# Minibinder variants against a universal stress protein

The target was a universal stress protein family protein from Oxalobacteraceae.

Target sequence: MIVALTGMDGNRDVSDLAEELALLRVAAGNRVLLVCPDPGAYDPQLYDDLVVDASRPVDCGASPADAALARAGVIVALLRREELERPNHAPLLERLREAQRANPGARVLVTVAHGSEPLSAHQTGCVLVFVAQLPGARLADMLILDEQGAYHSHHSELEPAMYKTANVLCAPEVRHLYREVFNR

Starting binder sequence: SKYTLIRWLLKKGKQILERISEEEFLRMAEEEGLDPETAEELYRLLAAAVAAGEDDDEPFEDFIEYLEGLSEEDKRKARRLFRALRRRAR

The two are predicted to dock like this:
Amino acid sequence: MIVALTGMDGNRDVSDLAEELALLRVAAGNRVLLVCPDPGAYDPQLYDDLVVDASRPVDCGASPADAALARAGVIVALLRREELERPNHAPLLERLREAQRANPGARVLVTVAHGSEPLSAHQTGCVLVFVAQLPGARLADMLILDEQGAYHSHHSELEPAMYKTANVLCAPEVRHLYREVFNR
Amino acid sequence: SKYTLIRWLLKKGKQILERISEEEFLRMAEEEGLDPETAEELYRLLAAAVAAGEDDDEPFEDFIEYLEGLSEEDKRKARRLFRALRRRAR
């Protein structure tokens, strides 16, 4: 499956999320190619999945990253907590809408990088307004922990030793996003 | 497989060590709040794992075992450190 991750221009968290998602997929026993930003041609006999870091540099015009969105089975749009209350989402929304027009079969998931602190009610409202502007898109609540910091374990697809490695190296909330991306 | 995961992680570790000196590694670890002894041990274990390669997985397993033995607070700090290291090495 092709999974493309993107965000606002200059959002470096996109690359981190792409790497961690790819790590979890490898840990689940899959052959994964992690690429940035152009997936190009790849040998589907060597890889089960393609994870594309479709992040964009600051002040980027046309970008090879956008071409990945047209090929993906899943598009993950990552917002940062500090971006939620700013009015400058229009360029990202336009890119996602263009991708939906070029690639109507893609699942679009929106998620927020906020760490262990919950979003405020206002911030949550900003996310919902953003998602509402993308027909058929869903909020993936995978990077949001409950107020006790509890994380619901995801298991059964990971071997015990590989599972421990993934837990040490990946933020716990990324496991929830993994489930939404790969488990439909 | 286990060796696919080890190969993947060793590639990332090698990229880090090619771009980041021991002095920088320890400074970045201090910025994330890790004590100097923990930071030094993380560096030594990572360097040993990368040097051994995928043909000898014992140093890699020692590195992972050390990380697993950290407190939950230090695990969070180590995750932030490795994220920062990957950013610098990218």
């Amino acid at each position: 499956m092709i999974v493309a991750l993107t965000g606002m221009d200059g959002n470096r968290d996109v690359s981190d999320l792409a790497e961690e998602l790819a790590l979890l997929r490898v840990a689940a026993g899959n052959r994964v190619l992690l690429v940035c930003p152009d997936p190009g041609a790849y040998d589907p006999q060597l890889y089960d999945d393609l994870v594309v870091d479709a992040s964009r540099p600051v002040d980027c015009g046309a970008s090879p990253a956008d071409a990945a969105l047209a090929r993906a089975g899943v598009i993950v749009a990552l917002l940062r907590r500090e971006e939620l209350e700013r009015p400058n989402h229009a360029p990202l929304l336009e890119r996602l809408r263009e991708a939906q027009r070029a690639n109507p079969g893609a699942r679009v998931l929106v998620t927020v990088a906020h760490g262990s602190e919950p979003l405020s009610a206002h911030q949550t409202g900003c996310v919902l307004v953003f998602v509402a502007q993308l027909p058929g898109a869903r909020l993936a609540d995978m990077l949001i922990l409950d107020e006790q910091g509890a994380y619901h374990s995801h298991h059964s697809e990971l071997e015990p030793a590989m599972y421990k490695t993934a837990n040490v190296l990946c933020a716990p909330e990324v496991r929830h996003l993994y489930r939404e991306v790969f488990n439909r | 497989s286990k060796y696919t995961l080890i190969r993947w992680l060793l590639k990332k570790g090698k990229q880090i060590l090619e771009r980041i000196s021991e002095e920088e590694f320890l400074r970045m670890a201090e910025e994330e709040g890790l004590d100097p002894e923990t930071a030094e041990e993380l560096y030594r274990l990572l360097a040993a794992a990368v040097a051994a390669g995928e043909d000898d997985d014992e140093p890699f397993e020692d590195f992972i075992e050390y990380l697993e033995g950290l407190s939950e607070e230090d695990k969070r700090k180590a995750r932030r450190l490795f994220r920062a290291l990957r950013r610098r090495a990218r």

All structures and binding effects below were computed predictions rather than measurements.

## Round 1

Editing binder tryptophan 8 to glutamine and arginine 87 to tryptophan was predicted to be severely damaging. In the starting design, which remained the baseline, Trp8 lay against target Ala22, Leu23, Val26 and Leu34, and Arg87 formed salt bridges with target Asp13 and Asp16. The variant could not be placed reliably, perhaps because it gave up both a hydrophobic anchor and a complementary charge.

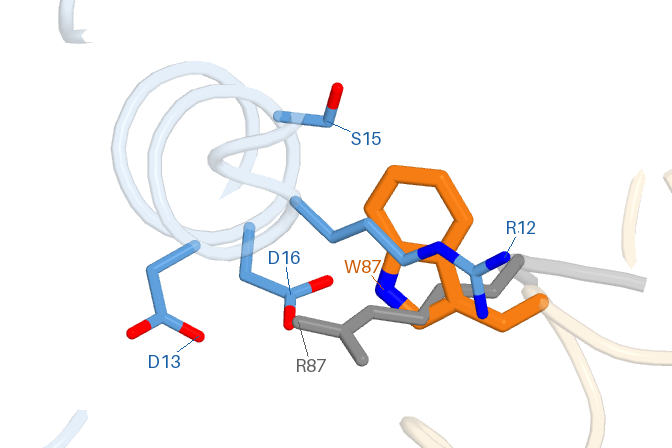
Binder arginine 87 to tryptophan near target Arg12, Asp13 and Asp16, with the old side chain gray, the new one orange and target residues blue. These views use one predicted model apiece and draw its polar contacts as dashes; a bond that most other predictions lack is treated as absent in the text.

## Round 2

Leucine 5 to valine, with glutamate 68 to arginine, scored below the baseline. In binder helix 1, the shorter Val5 still reached target Val26 and Ala27 but lost Met162 and Thr165. In helix 4, Arg68 only grazed target Lys164 and Val168, where glutamate had packed. Either loss could explain the decline.

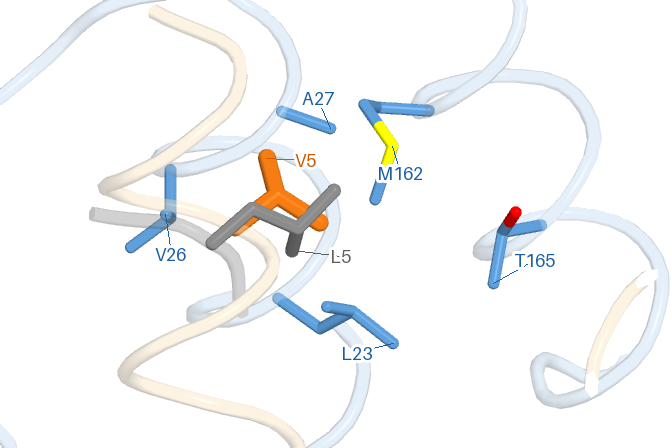
Binder leucine 5 to valine beside target Val26, Ala27, Met162 and Thr165.

## Round 3

Threonine 4 to methionine and arginine 79 to threonine gave a better predicted binder, which became the baseline. Met4 reached target Arg31, whereas threonine had only brushed Val26. In binder helix 5, Thr79 hydrogen-bonded to the target backbone at Val168 instead of Asn167 and touched Cys170. Binder Lys2 also met target Met162. Neither edit could be credited alone.

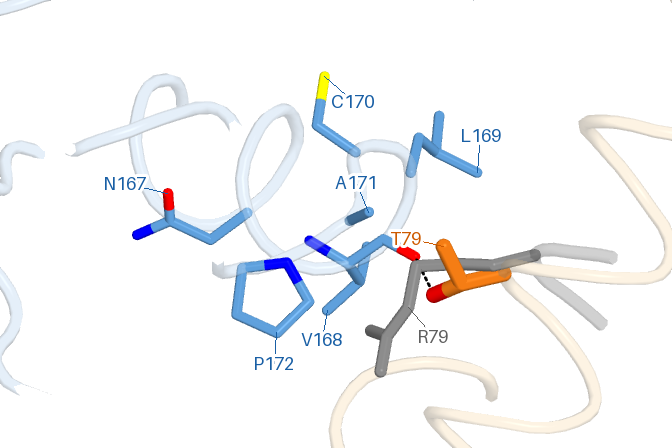
Binder arginine 79 to threonine near target Asn167, Val168 and Cys170.

## Round 4

Phenylalanine 82 to arginine was predicted to be damaging. Arg82 kept the ring's contact with target Leu169, bonded to its backbone and paired with target Glu20. However, binder Arg86 lost its own bridge to Glu20, and Thr79 released target Val168 and Cys170. The new interactions apparently came at the expense of existing ones.

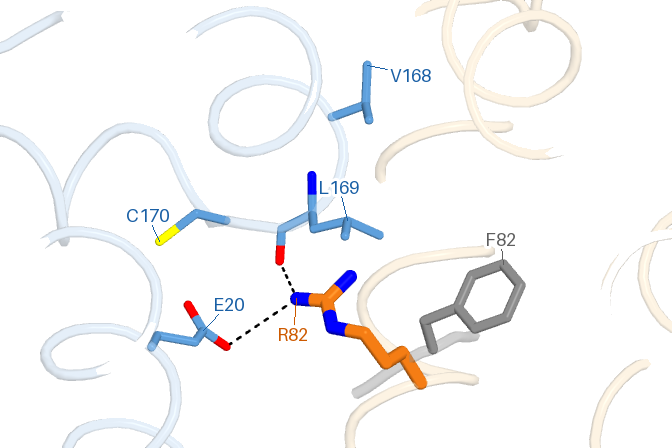
Binder phenylalanine 82 to arginine near target Glu20 and Leu169.

## Round 5

Alanine 78 to phenylalanine, with threonine 79 to arginine, scored above the baseline, and both edits were kept. Phe78 rested on target Leu169, where alanine had made no lasting contact. The restored Arg79 bonded to the target backbone at Asn167, Val168 and Cys170, despite the nearby positive charge of target Arg175. Added hydrophobic cover and wider hydrogen bonding may both have helped.

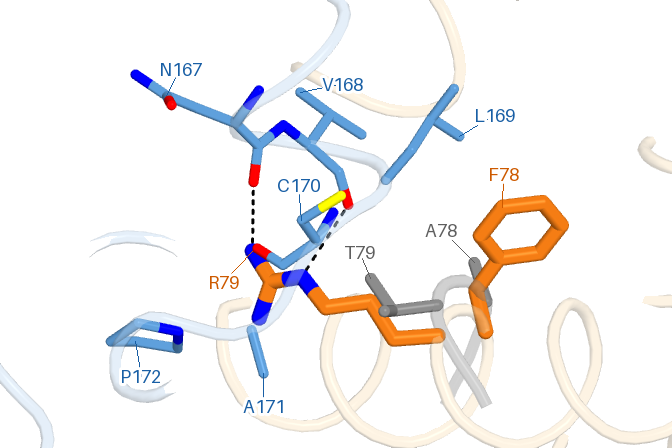
Binder alanine 78 to phenylalanine and threonine 79 to arginine along target Asn167 through Pro172.

## Round 6

Lysine 12 to methionine was predicted to be advantageous and entered the baseline. It removed a salt bridge to target Glu19, and Met12 found no stable partner. Binder Trp8 gained contact with target Val26, while Arg79 lost its bond to target Cys170. These mixed changes did not explain the improvement.

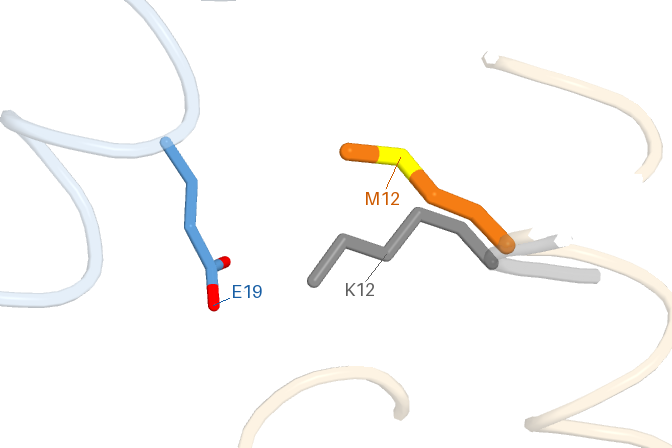
Binder lysine 12 to methionine near target Glu19.

## Round 7

Phenylalanine 82 to arginine, on this newer baseline, was predicted to be tolerated but was not kept. Arg82 again took target Glu20 from binder Arg86, and this time left target Leu169. Binder Phe78, now covering Leu169, may have made the ring more dispensable than in round 4, although positions 12 and 79 also differed.

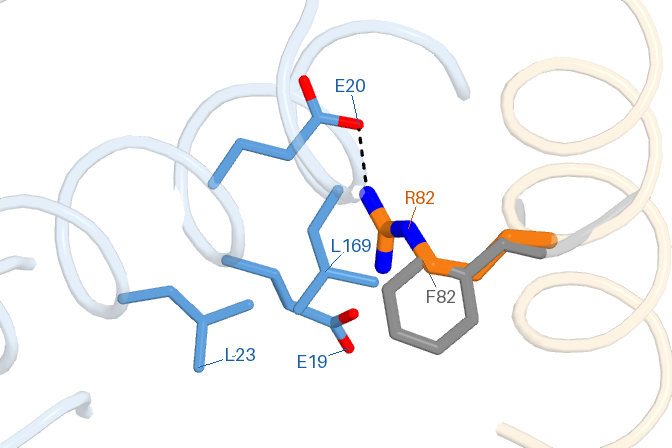
Binder phenylalanine 82 to arginine among target Glu19, Glu20, Leu23 and Leu169.

## Round 8

Arginine 79 to glutamine and arginine 86 to tyrosine produced a far poorer predicted binder. In the baseline, Arg79 held the target backbone at Asn167 and Val168, and Arg86 paired with target Glu19 and Glu20. No dependable complex emerged for the variant. Neutral side chains plausibly could not replace these interactions, but the two edits were not separated.

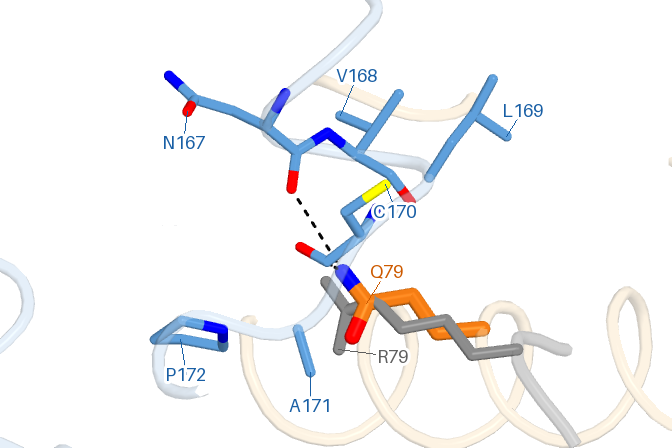
Binder arginine 79 to glutamine near target Asn167, Val168 and Leu169.

## Round 9

Methionine 4 to serine scored about level with the baseline, which was retained. Methionine had touched target Gly29, whereas serine only skimmed Val26, and binder Lys2 left target Met162. Neither lost contact seemed to contribute much.

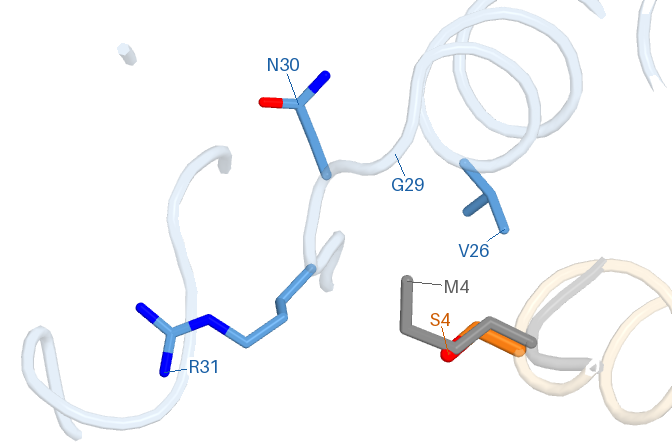
Binder methionine 4 to serine near target Val26, Gly29 and Arg31.

## Round 10

Leucine 5 to tyrosine, with arginine 90 to alanine, scored far below the baseline. Tyr5 hydrogen-bonded to target Thr165 but lost leucine's contacts with Leu23 and Met162. At the binder's end, Ala90 could not maintain the salt bridges to target Asp16 and Glu19. A poorer hydrophobic fit, the missing charge or both were likely responsible.

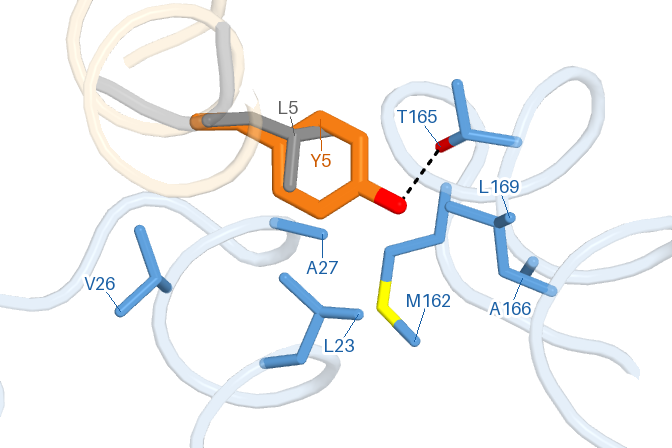
Binder leucine 5 to tyrosine among target Leu23, Val26, Met162 and Thr165.

## Round 11

Tryptophan 8 to isoleucine and arginine 87 to glutamine were together predicted to be highly damaging. Ile8 touched target Ala22 and Leu23 but not Val26 or Leu34, which the larger ring had reached. Gln87 replaced the salt bridges to target Asp13 and Asp16 with hydrogen bonds. As in round 1, the result suggested a need for the ring, the charge or both.

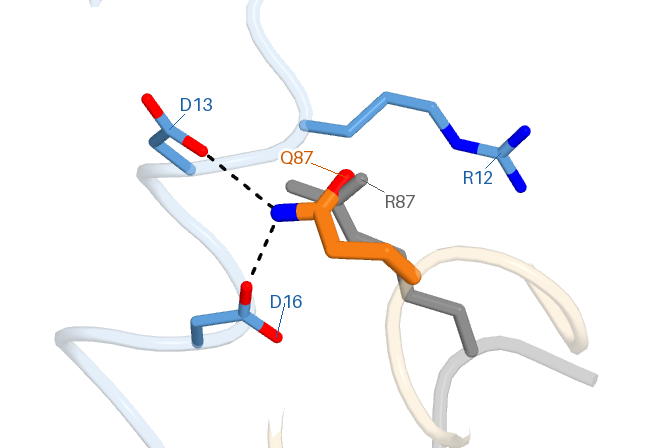
Binder arginine 87 to glutamine near target Arg12, Asp13 and Asp16.

## Round 12

Methionine 4 to leucine, with phenylalanine 82 to leucine, was predicted to be neutral and left the baseline unchanged. Contact with target Gly29 and Leu169, respectively, became marginal. This agreed with the tolerance at these binder positions in rounds 7 and 9.

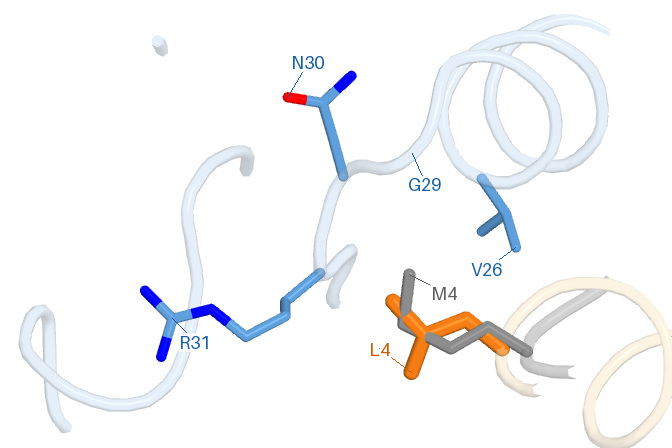
Binder methionine 4 to leucine near target Val26, Gly29, Asn30 and Arg31.

## Round 13

Glutamate 68 to histidine and arginine 76 to proline yielded a poorer predicted binder. His68 stayed against target Lys164 and Val168 and added a bond to the Lys164 backbone, while binder position 76 had no persistent target contact in either form. The contacts thus offered little explanation. Proline may have disturbed helix 5, or glutamate's charge may have better suited the target lysine.

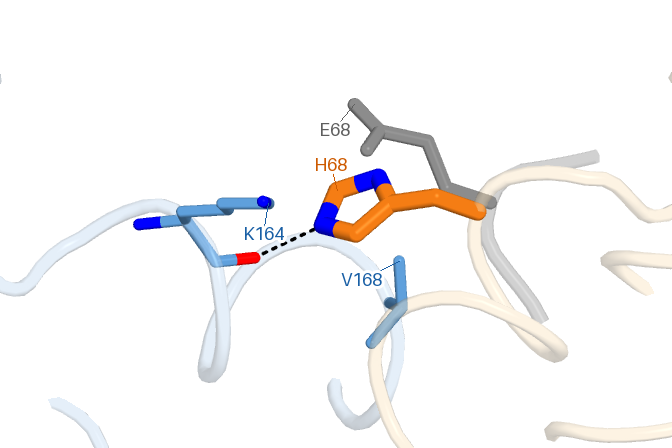
Binder glutamate 68 to histidine beside target Lys164 and Val168.

## Round 14

Lysine 2 to histidine was predicted to be tolerated, without displacing the baseline. Lys2 had leaned on target Met162, whereas His2 scarcely reached target Ala161. The lysine's contact again appeared dispensable.

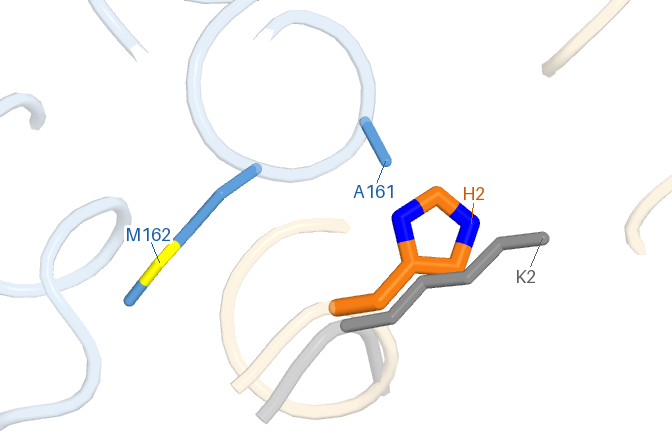
Binder lysine 2 to histidine near target Ala161 and Met162.

## Round 15

Methionine 4 to phenylalanine, with arginine 76 to serine, scored far below the baseline. Phe4 settled on target Val26 rather than Gly29. Binder Trp8 lost target Ala22 and Val26, and Leu5 lost target Ala27, suggesting that the new ring displaced its neighbors. Position 76 still had no regular target partner, but an effect of serine on the helix could not be excluded.

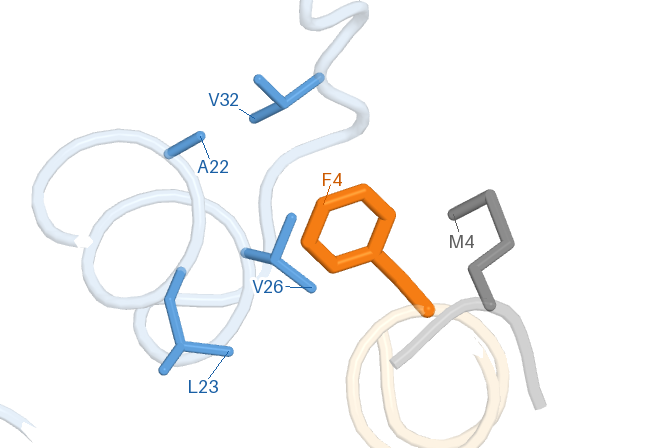
Binder methionine 4 to phenylalanine near target Ala22, Leu23, Val26 and Val32, with the old binder overlaid on the new pose.

## Round 16

Leucine 9 to phenylalanine and isoleucine 64 to methionine were predicted to be damaging in combination. Phe9 kept target Leu169 but lost Leu23. Met64 kept target Thr165 while trading Lys164 and Val168 for Leu169. Since both replacements were hydrophobic, side-chain shape probably mattered at one or both sites.

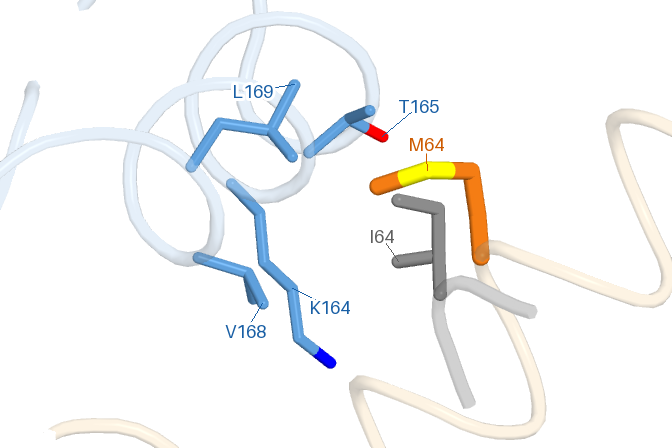
Binder isoleucine 64 to methionine near target Lys164, Thr165, Val168 and Leu169.

## Final design and target preferences

The round 6 baseline was the best design and a far better predicted binder than the start, with a confidently modelled interface. It carried threonine 4 to methionine, lysine 12 to methionine and alanine 78 to phenylalanine.

Final binder sequence: SKYMLIRWLLKMGKQILERISEEEFLRMAEEEGLDPETAEELYRLLAAAVAAGEDDDEPFEDFIEYLEGLSEEDKRKFRRLFRALRRRAR

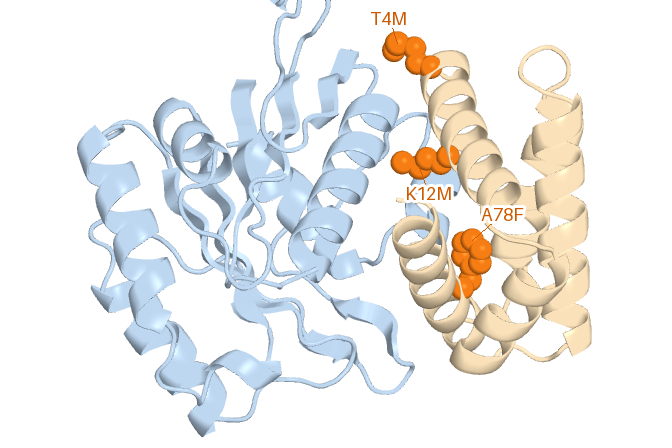
The final complex, with the target pale blue, the binder pale orange and side chains that differ from the start as orange spheres.

The predictions favored a closely fitted hydrophobic center: binder Leu5, Trp8 and Leu9 around target Leu23 and Val26, with Ile64, Leu67 and Phe78 along target Thr165, Val168 and Leu169. Around it, they favored Glu68 beside target Lys164, Arg79 bonding to the target backbone, and Arg83, Arg86, Arg87 and Arg90 facing the acidic target helix from Asp13 to Glu20. Most of this evidence came from paired edits, and Leu67 and Arg83 were never varied. Only methionine over lysine at position 12 was an isolated gain.

Binder positions 2 and 4 accepted some variation, as did 82 in the baseline containing Phe78. The predictions disfavored variants that reshaped the hydrophobic center, removed arginines facing the acidic helix, placed phenylalanine at position 4, or put proline or serine at position 76.